Tuning an antibody Fv against a bacterial HAD family hydrolase

Target hydrolase: MITKAIRNCLANAKERKWDKTYWAFDIHGTILRPTCQTGVISTEFYPFAKEVLQLLSTRKDIVRILYTCSYPNEIVEYVKYFEDHQIHFDHVNENPDVGAGAYGFYERKFYFNVLFEDKAGFDPLTDWEDVLKLIQTFEI

Starting Fv: VH: QVQLQESGPGLVEPSGTLSLTCAVSGGSIENRDLLTWVRQTPGTGLEWIGEILTLGVIQYNPSLKSRVTISVDKSKNQFSLKLSSVIAADTAAYYCARLHLTISEDEYWGQGTLVTVSS VL: DIQMTQSPSSLSASVGDRVSITCRASQNINNKLNWYQQKPGKAPKLLINAASTLQSGVPSRVSGSGSGTDFTLTISSLQSEDFATYYCQQYSSDPKTFGQGTKVEIK

Here is the predicted structure of the unmutated complex.
Amino acid sequence: MITKAIRNCLANAKERKWDKTYWAFDIHGTILRPTCQTGVISTEFYPFAKEVLQLLSTRKDIVRILYTCSYPNEIVEYVKYFEDHQIHFDHVNENPDVGAGAYGFYERKFYFNVLFEDKAGFDPLTDWEDVLKLIQTFEI
Amino acid sequence: QVQLQESGPGLVEPSGTLSLTCAVSGGSIENRDLLTWVRQTPGTGLEWIGEILTLGVIQYNPSLKSRVTISVDKSKNQFSLKLSSVIAADTAAYYCARLHLTISEDEYWGQGTLVTVSS
Amino acid sequence: DIQMTQSPSSLSASVGDRVSITCRASQNINNKLNWYQQKPGKAPKLLINAASTLQSGVPSRVSGSGSGTDFTLTISSLQSEDFATYYCQQYSSDPKTFGQGTKVEIK
Repeated sequence: MITKAIRNCLANAKERKWDKTYWAFDIHGTILRPTCQTGVISTEFYPFAKEVLQLLSTRKDIVRILYTCSYPNEIVEYVKYFEDHQIHFDHVNENPDVGAGAYGFYERKFYFNVLFEDKAGFDPLTDWEDVLKLIQTFEI
Repeated sequence: QVQLQESGPGLVEPSGTLSLTCAVSGGSIENRDLLTWVRQTPGTGLEWIGEILTLGVIQYNPSLKSRVTISVDKSKNQFSLKLSSVIAADTAAYYCARLHLTISEDEYWGQGTLVTVSS
Repeated sequence: DIQMTQSPSSLSASVGDRVSITCRASQNINNKLNWYQQKPGKAPKLLINAASTLQSGVPSRVSGSGSGTDFTLTISSLQSEDFATYYCQQYSSDPKTFGQGTKVEIK
């Protein structure tokens, strides 16, 4: 359950006194429905994905990282599309706040606390709503 | 108002390195900025050199990729172009550009600077 | 690389004329096409994004149309400030490429 990963992240942040946590998000099959049209980005959000990301984008204690295999020109289009919807990401496929040797060996894998990825068991049709209910309880 | 200005040597010797800086004023370079270099000659017209999305994406024209580096210095509010091993065909007007990827998407260009490769 | 071919290379027209400039891509670029205006000694200025989206501050007499491989820039009533060279640019695939330009001269 993604909400268990989020609760564990918050518990660790409180225990370790972290001022930031790092949340990584895949695009296709996680935030946006895949498209079969070559050269056209997907624009269809899964249920509640937009609302969760909009809420998360208001937070200073959550660093949002795009984790995507999209081509660079598609990433530019996705960033524009997300900005048009008040969704803000801080990094793409990297975490410059955490060096390669900090908290482990991150030379080829960037550091994150929470991963939103359908290939890792996140169900984008149902799980965004559970996340929304959880993050609505967060302190401002 | 956001303004861009190119600077650097106007004359470079063959096999040397062309080095230009684009200074941004009237606004800061931000994470969602797309920063671009383009050059222009009467013979080849407009040619895209490369771009950097400050969030962490860099792309170069494959024809130049082995010789080109684009970098950003947010603390100086500048971004730069280096082109190594220059030849006469690299003589061109060089432009920097900034596209701010927000709701009010605006594109700003520098005035251009001529760089001549000559012995 | 995607080649962009503009027609005509130049044209002469009078104030008030309707002019059209075409741009053809060597492969499908969907709507990923920009139109730029450039005056002598100046940087290019973006007029149209995504084949048809007019940029802020660009007069409504300027319009763009097309998708796929064939695109048109139209100026419905040419004004003296429209004397310039016009370029199309695709951003569907890297490297981004420009057309060779169309010079619009006023008779």

The site combines a helical stretch, Pro72 to Asp84, with loops around Gly39 and from Phe89 to Glu94. It offers hydrophobic side chains, including Val76, Val79 and Val92, alongside charged Lys80, Glu83 and Asp84. Antibody residues carry H: (heavy) or L: (light) and are numbered sequentially along each chain; target residues have no prefix. Each design is compared with the template, the best design so far. All structures and outcomes here are computed, and none has been checked by experiment.

1. Q: What do H:I103G, H:E105D, L:N30I and L:D94K do together? H:Ile103 grazes Asp84 and Gln86, H:Glu105 salt-bridges Lys80, L:Asn30 hydrogen-bonds to the Thr38 backbone, and L:Asp94 has no lasting contact. A: Predicted affinity holds level, so the template stays. H:Asp105 keeps the bridge but sits near like-charged Asp84, L:Ile30 loses the hydrogen bond, and H:Leu53 picks up Val79. Gains and losses may cancel.

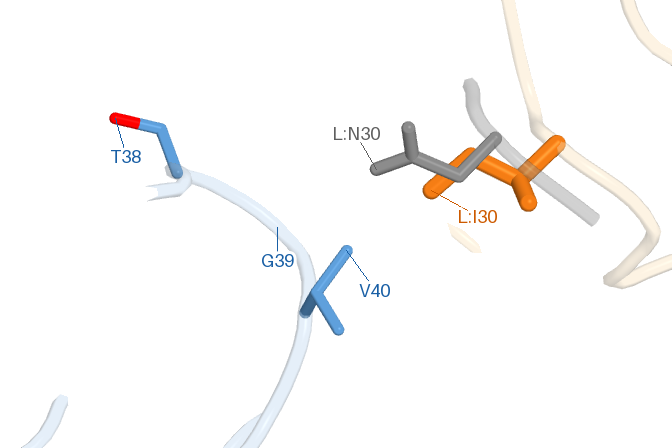
L:N30I beside Thr38, Gly39 and Val40, with the old side chain gray, the new one orange and target residues blue. These views use one predicted model apiece and draw its polar contacts as dashes; the text counts only contacts that most of the models share.

2. Q: H:Leu55 rests against Val79, Asp90 and Val92, sharing a backbone hydrogen bond with Val92. How does H:L55M fare? A: Predicted affinity rises, and this becomes the template. Methionine keeps Val79, Val92 and the bond, trading Asp90 for Phe89 and His91, while H:Asn31 gains a hydrogen bond to the Asp90 backbone. The longer, flexible side chain probably fits better between helix and loop.

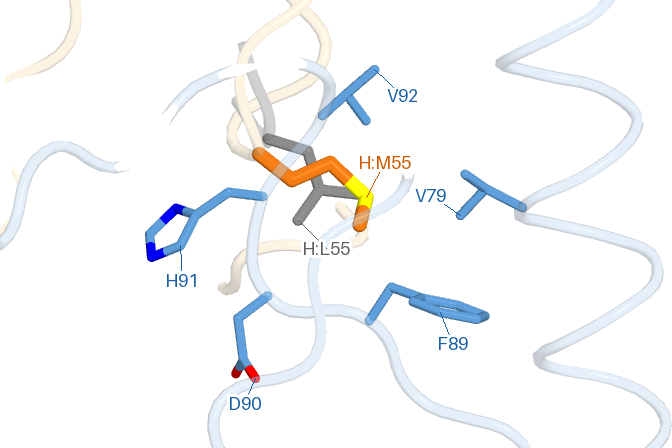
H:L55M among Val79, Phe89, His91 and Val92.

3. Q: What about H:L53I, where leucine lies against Val76? A: The design is predicted to bind far worse and is dropped. Isoleucine touches Ile75 and Val76, but Lys80 loses its hydrogen bond with the H:Thr102 backbone and its salt bridge with H:Glu105. Branching nearer the backbone may shift how the antibody sits.

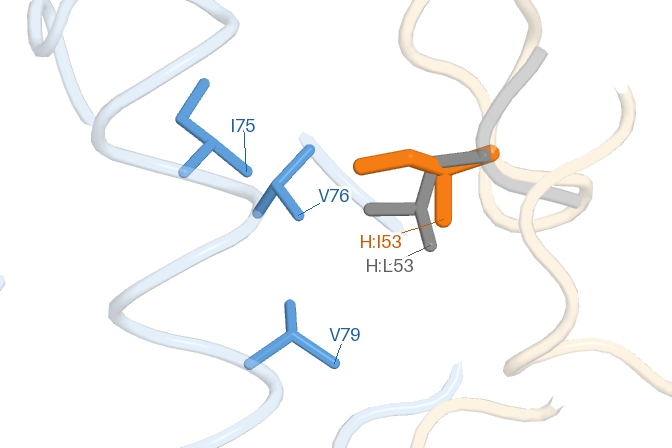
H:L53I with Ile75, Val76 and Val79.

4. Q: H:Ile103 now leans on Asp84. What follows from H:I103P? A: The edit raises predicted affinity and joins the template. Proline only brushes Asp84, and H:Leu53 gains Val79, although hydrogen bonds from H:Thr102 to Lys80 and L:Lys32 to Gly39 disappear. The contacts alone do not explain the gain; proline may stiffen CDR-H3 in a useful shape.

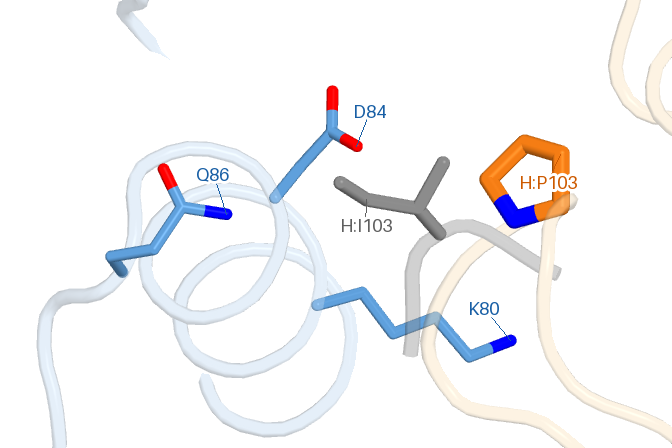
H:I103P near Lys80, Asp84 and Gln86.

5. Q: H:Gly56 lightly touches Val92 and Glu94. What does H:G56Y do? A: Predicted affinity falls steeply, and glycine stays. The antibody can no longer be placed reliably on the target. The ring may lack room, or CDR-H2 may need backbone angles that favor glycine.

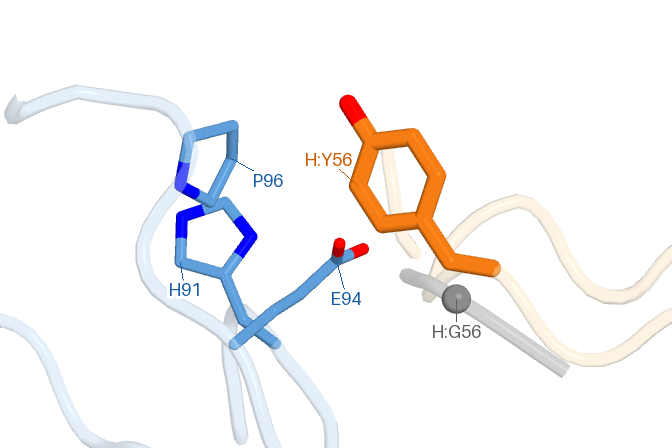
H:G56Y alongside His91, Glu94 and Pro96.

6. Q: How does H:V57I compare, given that valine nestles against Pro72, Ile75 and Val92? A: It is predicted to bind about as well, leaving the template unchanged. Isoleucine meets the same residues, so its extra carbon seems tolerated without adding anything.

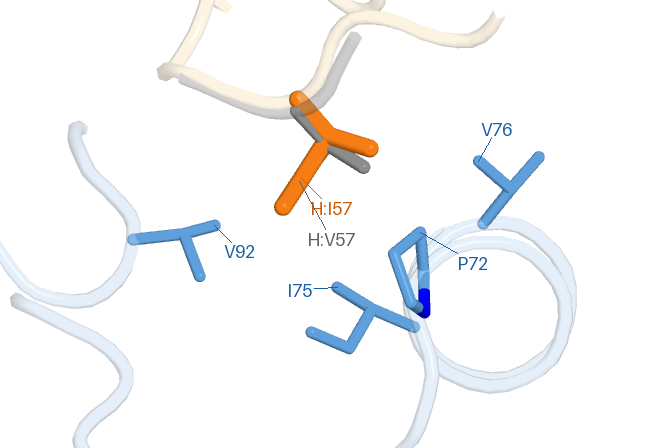
H:V57I with Pro72, Ile75, Val76 and Val92.

7. Q: Back at H:Gly56, which skims Val92 and Glu94, what happens with H:G56L? A: This design is predicted to bind much worse and is discarded. No dependable complex emerges. With both aromatic and aliphatic replacements faring badly, bulk or lost backbone freedom is the likely cause.

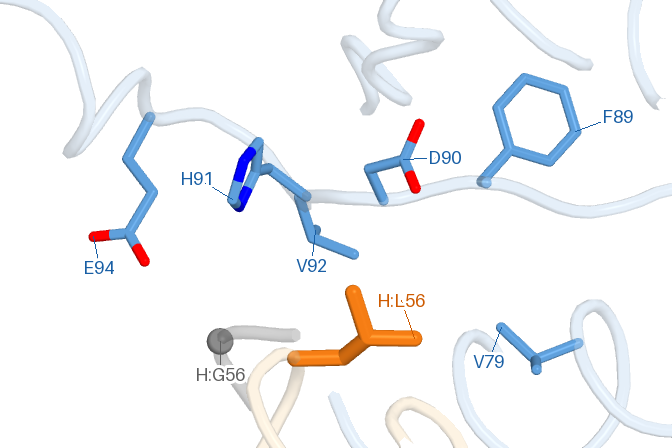
H:G56L near Val79, His91, Val92 and Glu94.

8. Q: H:Leu53 now covers Val76 and Val79. What is the effect of H:L53D? A: Predicted affinity falls sharply, so leucine remains. The binding geometry becomes uncertain. Burying a carboxylate against valines would strip away its water without supplying a polar partner, which plausibly explains the loss.

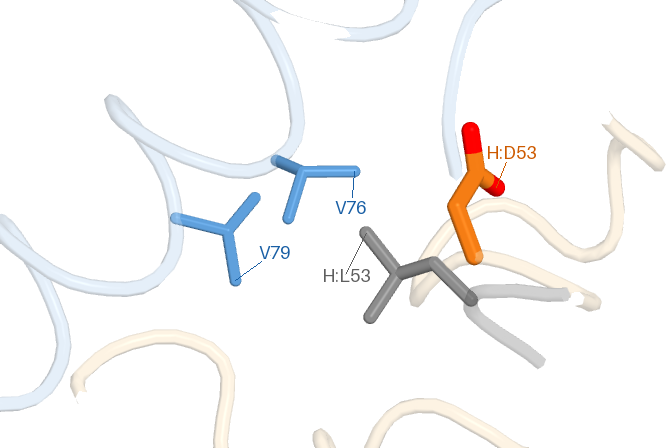
H:L53D laid onto the template's pose, beside Val76 and Val79.

9. Q: H:Met55 contacts Val79, Phe89, His91 and Val92. Where does H:M55V lead? A: To a large fall in predicted affinity, and methionine is retained. Valine preserves the backbone bond and touches Asp90, His91 and Val92, but gives up Val79 and Phe89, while H:Asn31 loses its bond to Asp90. It appears too short to span helix and loop.

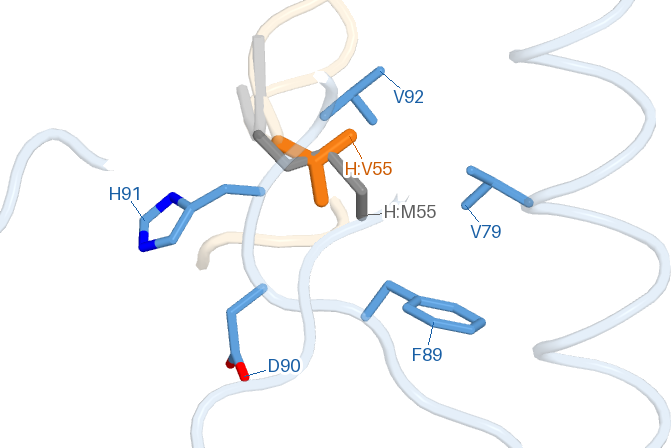
H:M55V among Val79, Phe89, Asp90, His91 and Val92.

10. Q: What comes of combining H:N31K, H:R32N, H:L34Y and L:N30W? H:Asn31 bonds to the Asp90 backbone, H:Arg32 salt-bridges Glu83, H:Leu34 meets Val76, and L:Asn30 grazes Val40. A: The combination is predicted to bind far worse and is set aside. It yields no trustworthy placement. Removing the salt bridge or adding bulky rings could be responsible, but no edit can be singled out.

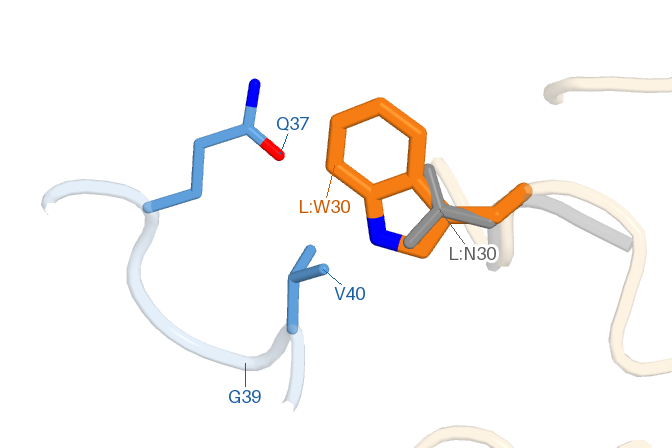
L:N30W overlaid on the template's pose, near Gln37, Gly39 and Val40.

11. Q: H:Gln59 sits against Pro72 and Asn73, hydrogen-bonding to the latter's backbone. What does H:Q59R change? A: Predicted affinity falls, and the template keeps glutamine. Arginine touches both residues but loses the bond, while L:Lys32 regains its bond to Gly39. The shorter amide probably suits the Asn73 backbone better.

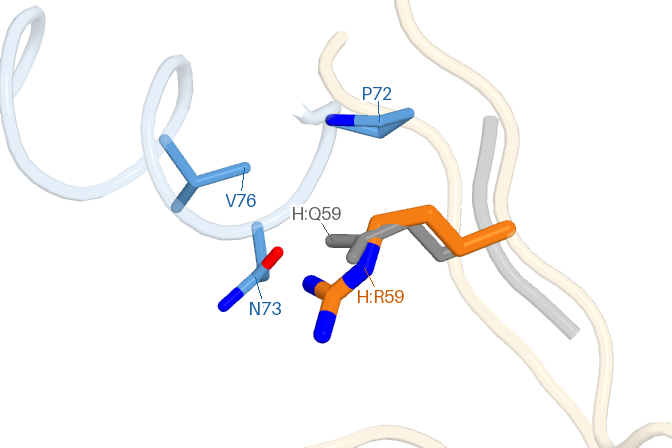
H:Q59R with Pro72, Asn73 and Val76.

12. Q: How do H:T54V, L:S92N, L:S93G and L:P95H perform together? The L:Ser92 backbone hydrogen-bonds to Asn73, L:Ser93 brushes that residue, and neither H:Thr54 nor L:Pro95 consistently touches the target. A: The design is predicted to bind better and becomes the template. L:Asn92 loses the bond and grazes Gly39, L:Gly93 still brushes Asn73, and the other two stay out of steady contact. L:Lys32 gains a hydrogen bond to the Gly39 backbone. Loop reshaping may help, but the contacts offer no clear explanation and the credit belongs to the group.

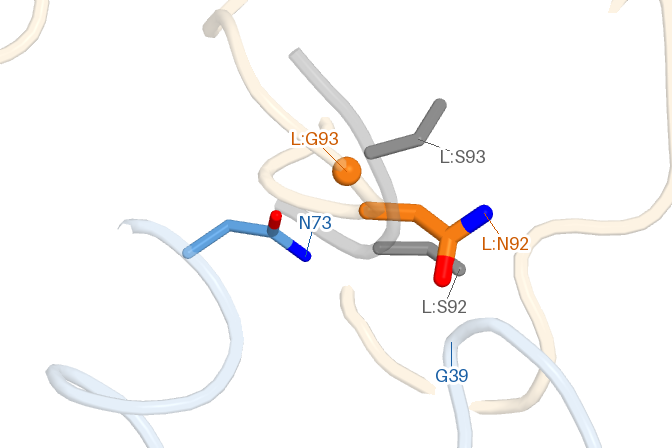
L:S92N and L:S93G beside Gly39 and Asn73.

13. Q: H:Ile58 has no persistent target contact. What results from H:I58L? A: Predicted affinity is essentially unchanged, and the edit is not kept. Leucine also stays clear of the target, likely making this a neutral swap.

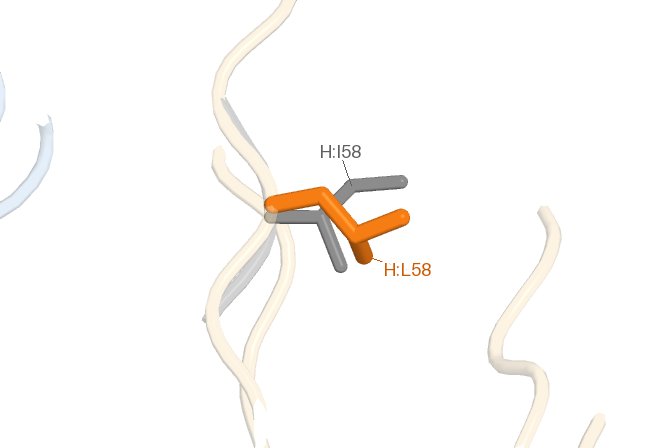
H:I58L, with no target residue close enough to draw.

14. Q: What about H:L53Y, H:L101R, L:K32I and L:N92D? H:Leu53 presses on Val76 and Val79, H:Leu101 lies along Lys80 and Glu83, L:Lys32 bonds to Gly39, and L:Asn92 skims it. A: Predicted affinity falls a long way, so the template stands. The complex is too uncertain to read contacts from. Crowding at the valines, repulsion from Lys80 and removal of the lysine's hydrogen bond are all possible contributors.

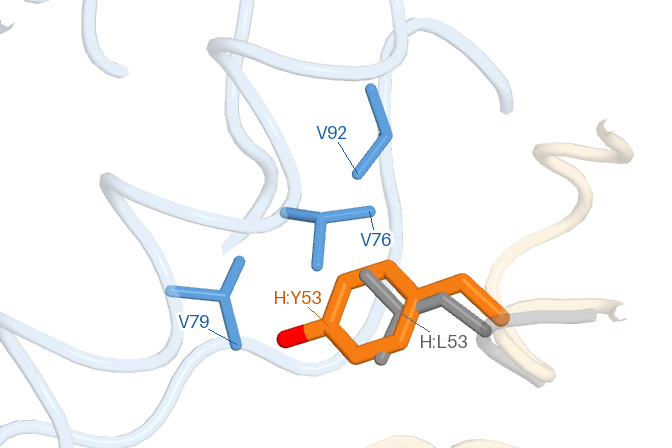
H:L53Y placed on the template's pose, with Val76, Val79 and Val92.

15. Q: H:Thr102 rests on Glu83 and Asp84. How does H:T102D turn out? A: It is predicted to bind far worse, and threonine stays. Aspartate merely brushes Lys80, H:Leu101 loses Glu83, and H:Gln59 loses its bond to Asn73. Repulsion from the acidic pair probably pushes CDR-H3 away.

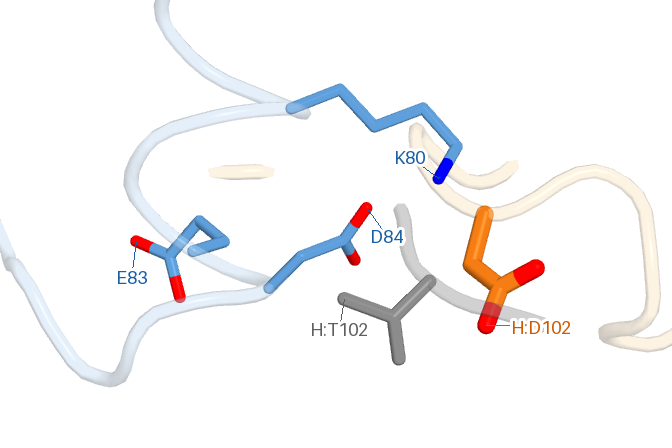
H:T102D near Lys80, Glu83 and Asp84.

The best overall is design 12, which carries H:T54V, H:L55M, H:I103P, L:S92N, L:S93G and L:P95H. It is predicted to bind far better than the start, with a confidently modelled interface.

Final Fv: VH: QVQLQESGPGLVEPSGTLSLTCAVSGGSIENRDLLTWVRQTPGTGLEWIGEILVMGVIQYNPSLKSRVTISVDKSKNQFSLKLSSVIAADTAAYYCARLHLTPSEDEYWGQGTLVTVSS VL: DIQMTQSPSSLSASVGDRVSITCRASQNINNKLNWYQQKPGKAPKLLINAASTLQSGVPSRVSGSGSGTDFTLTISSLQSEDFATYYCQQYNGDHKTFGQGTKVEIK

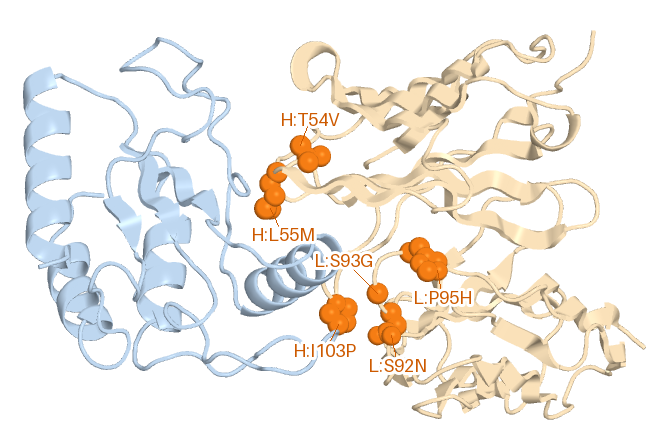
The final complex, with the target pale blue, the antibody pale orange and side chains that differ from the start as orange spheres.

For this target, the predictions favor a hydrophobic core built from CDR-H2: leucine at H:53 on Val76 and Val79, long, flexible methionine at H:55 reaching Val79 and Phe89 while its backbone bonds to Val92, and valine or isoleucine at H:57. They also favor glycine at H:56, glutamine at H:59 and proline at H:103.

Around that core, H:Leu101 and H:Thr102 lie along the charged end of the helix, H:Arg32 pairs with Glu83, and H:Asn31 and L:Lys32 bond to the target backbone, though of these only H:Thr102 is edited alone. The predictions argue against bulk at H:56, isoleucine or negative charge at H:53, a short side chain at H:55, and an acid at H:102 facing Glu83 and Asp84.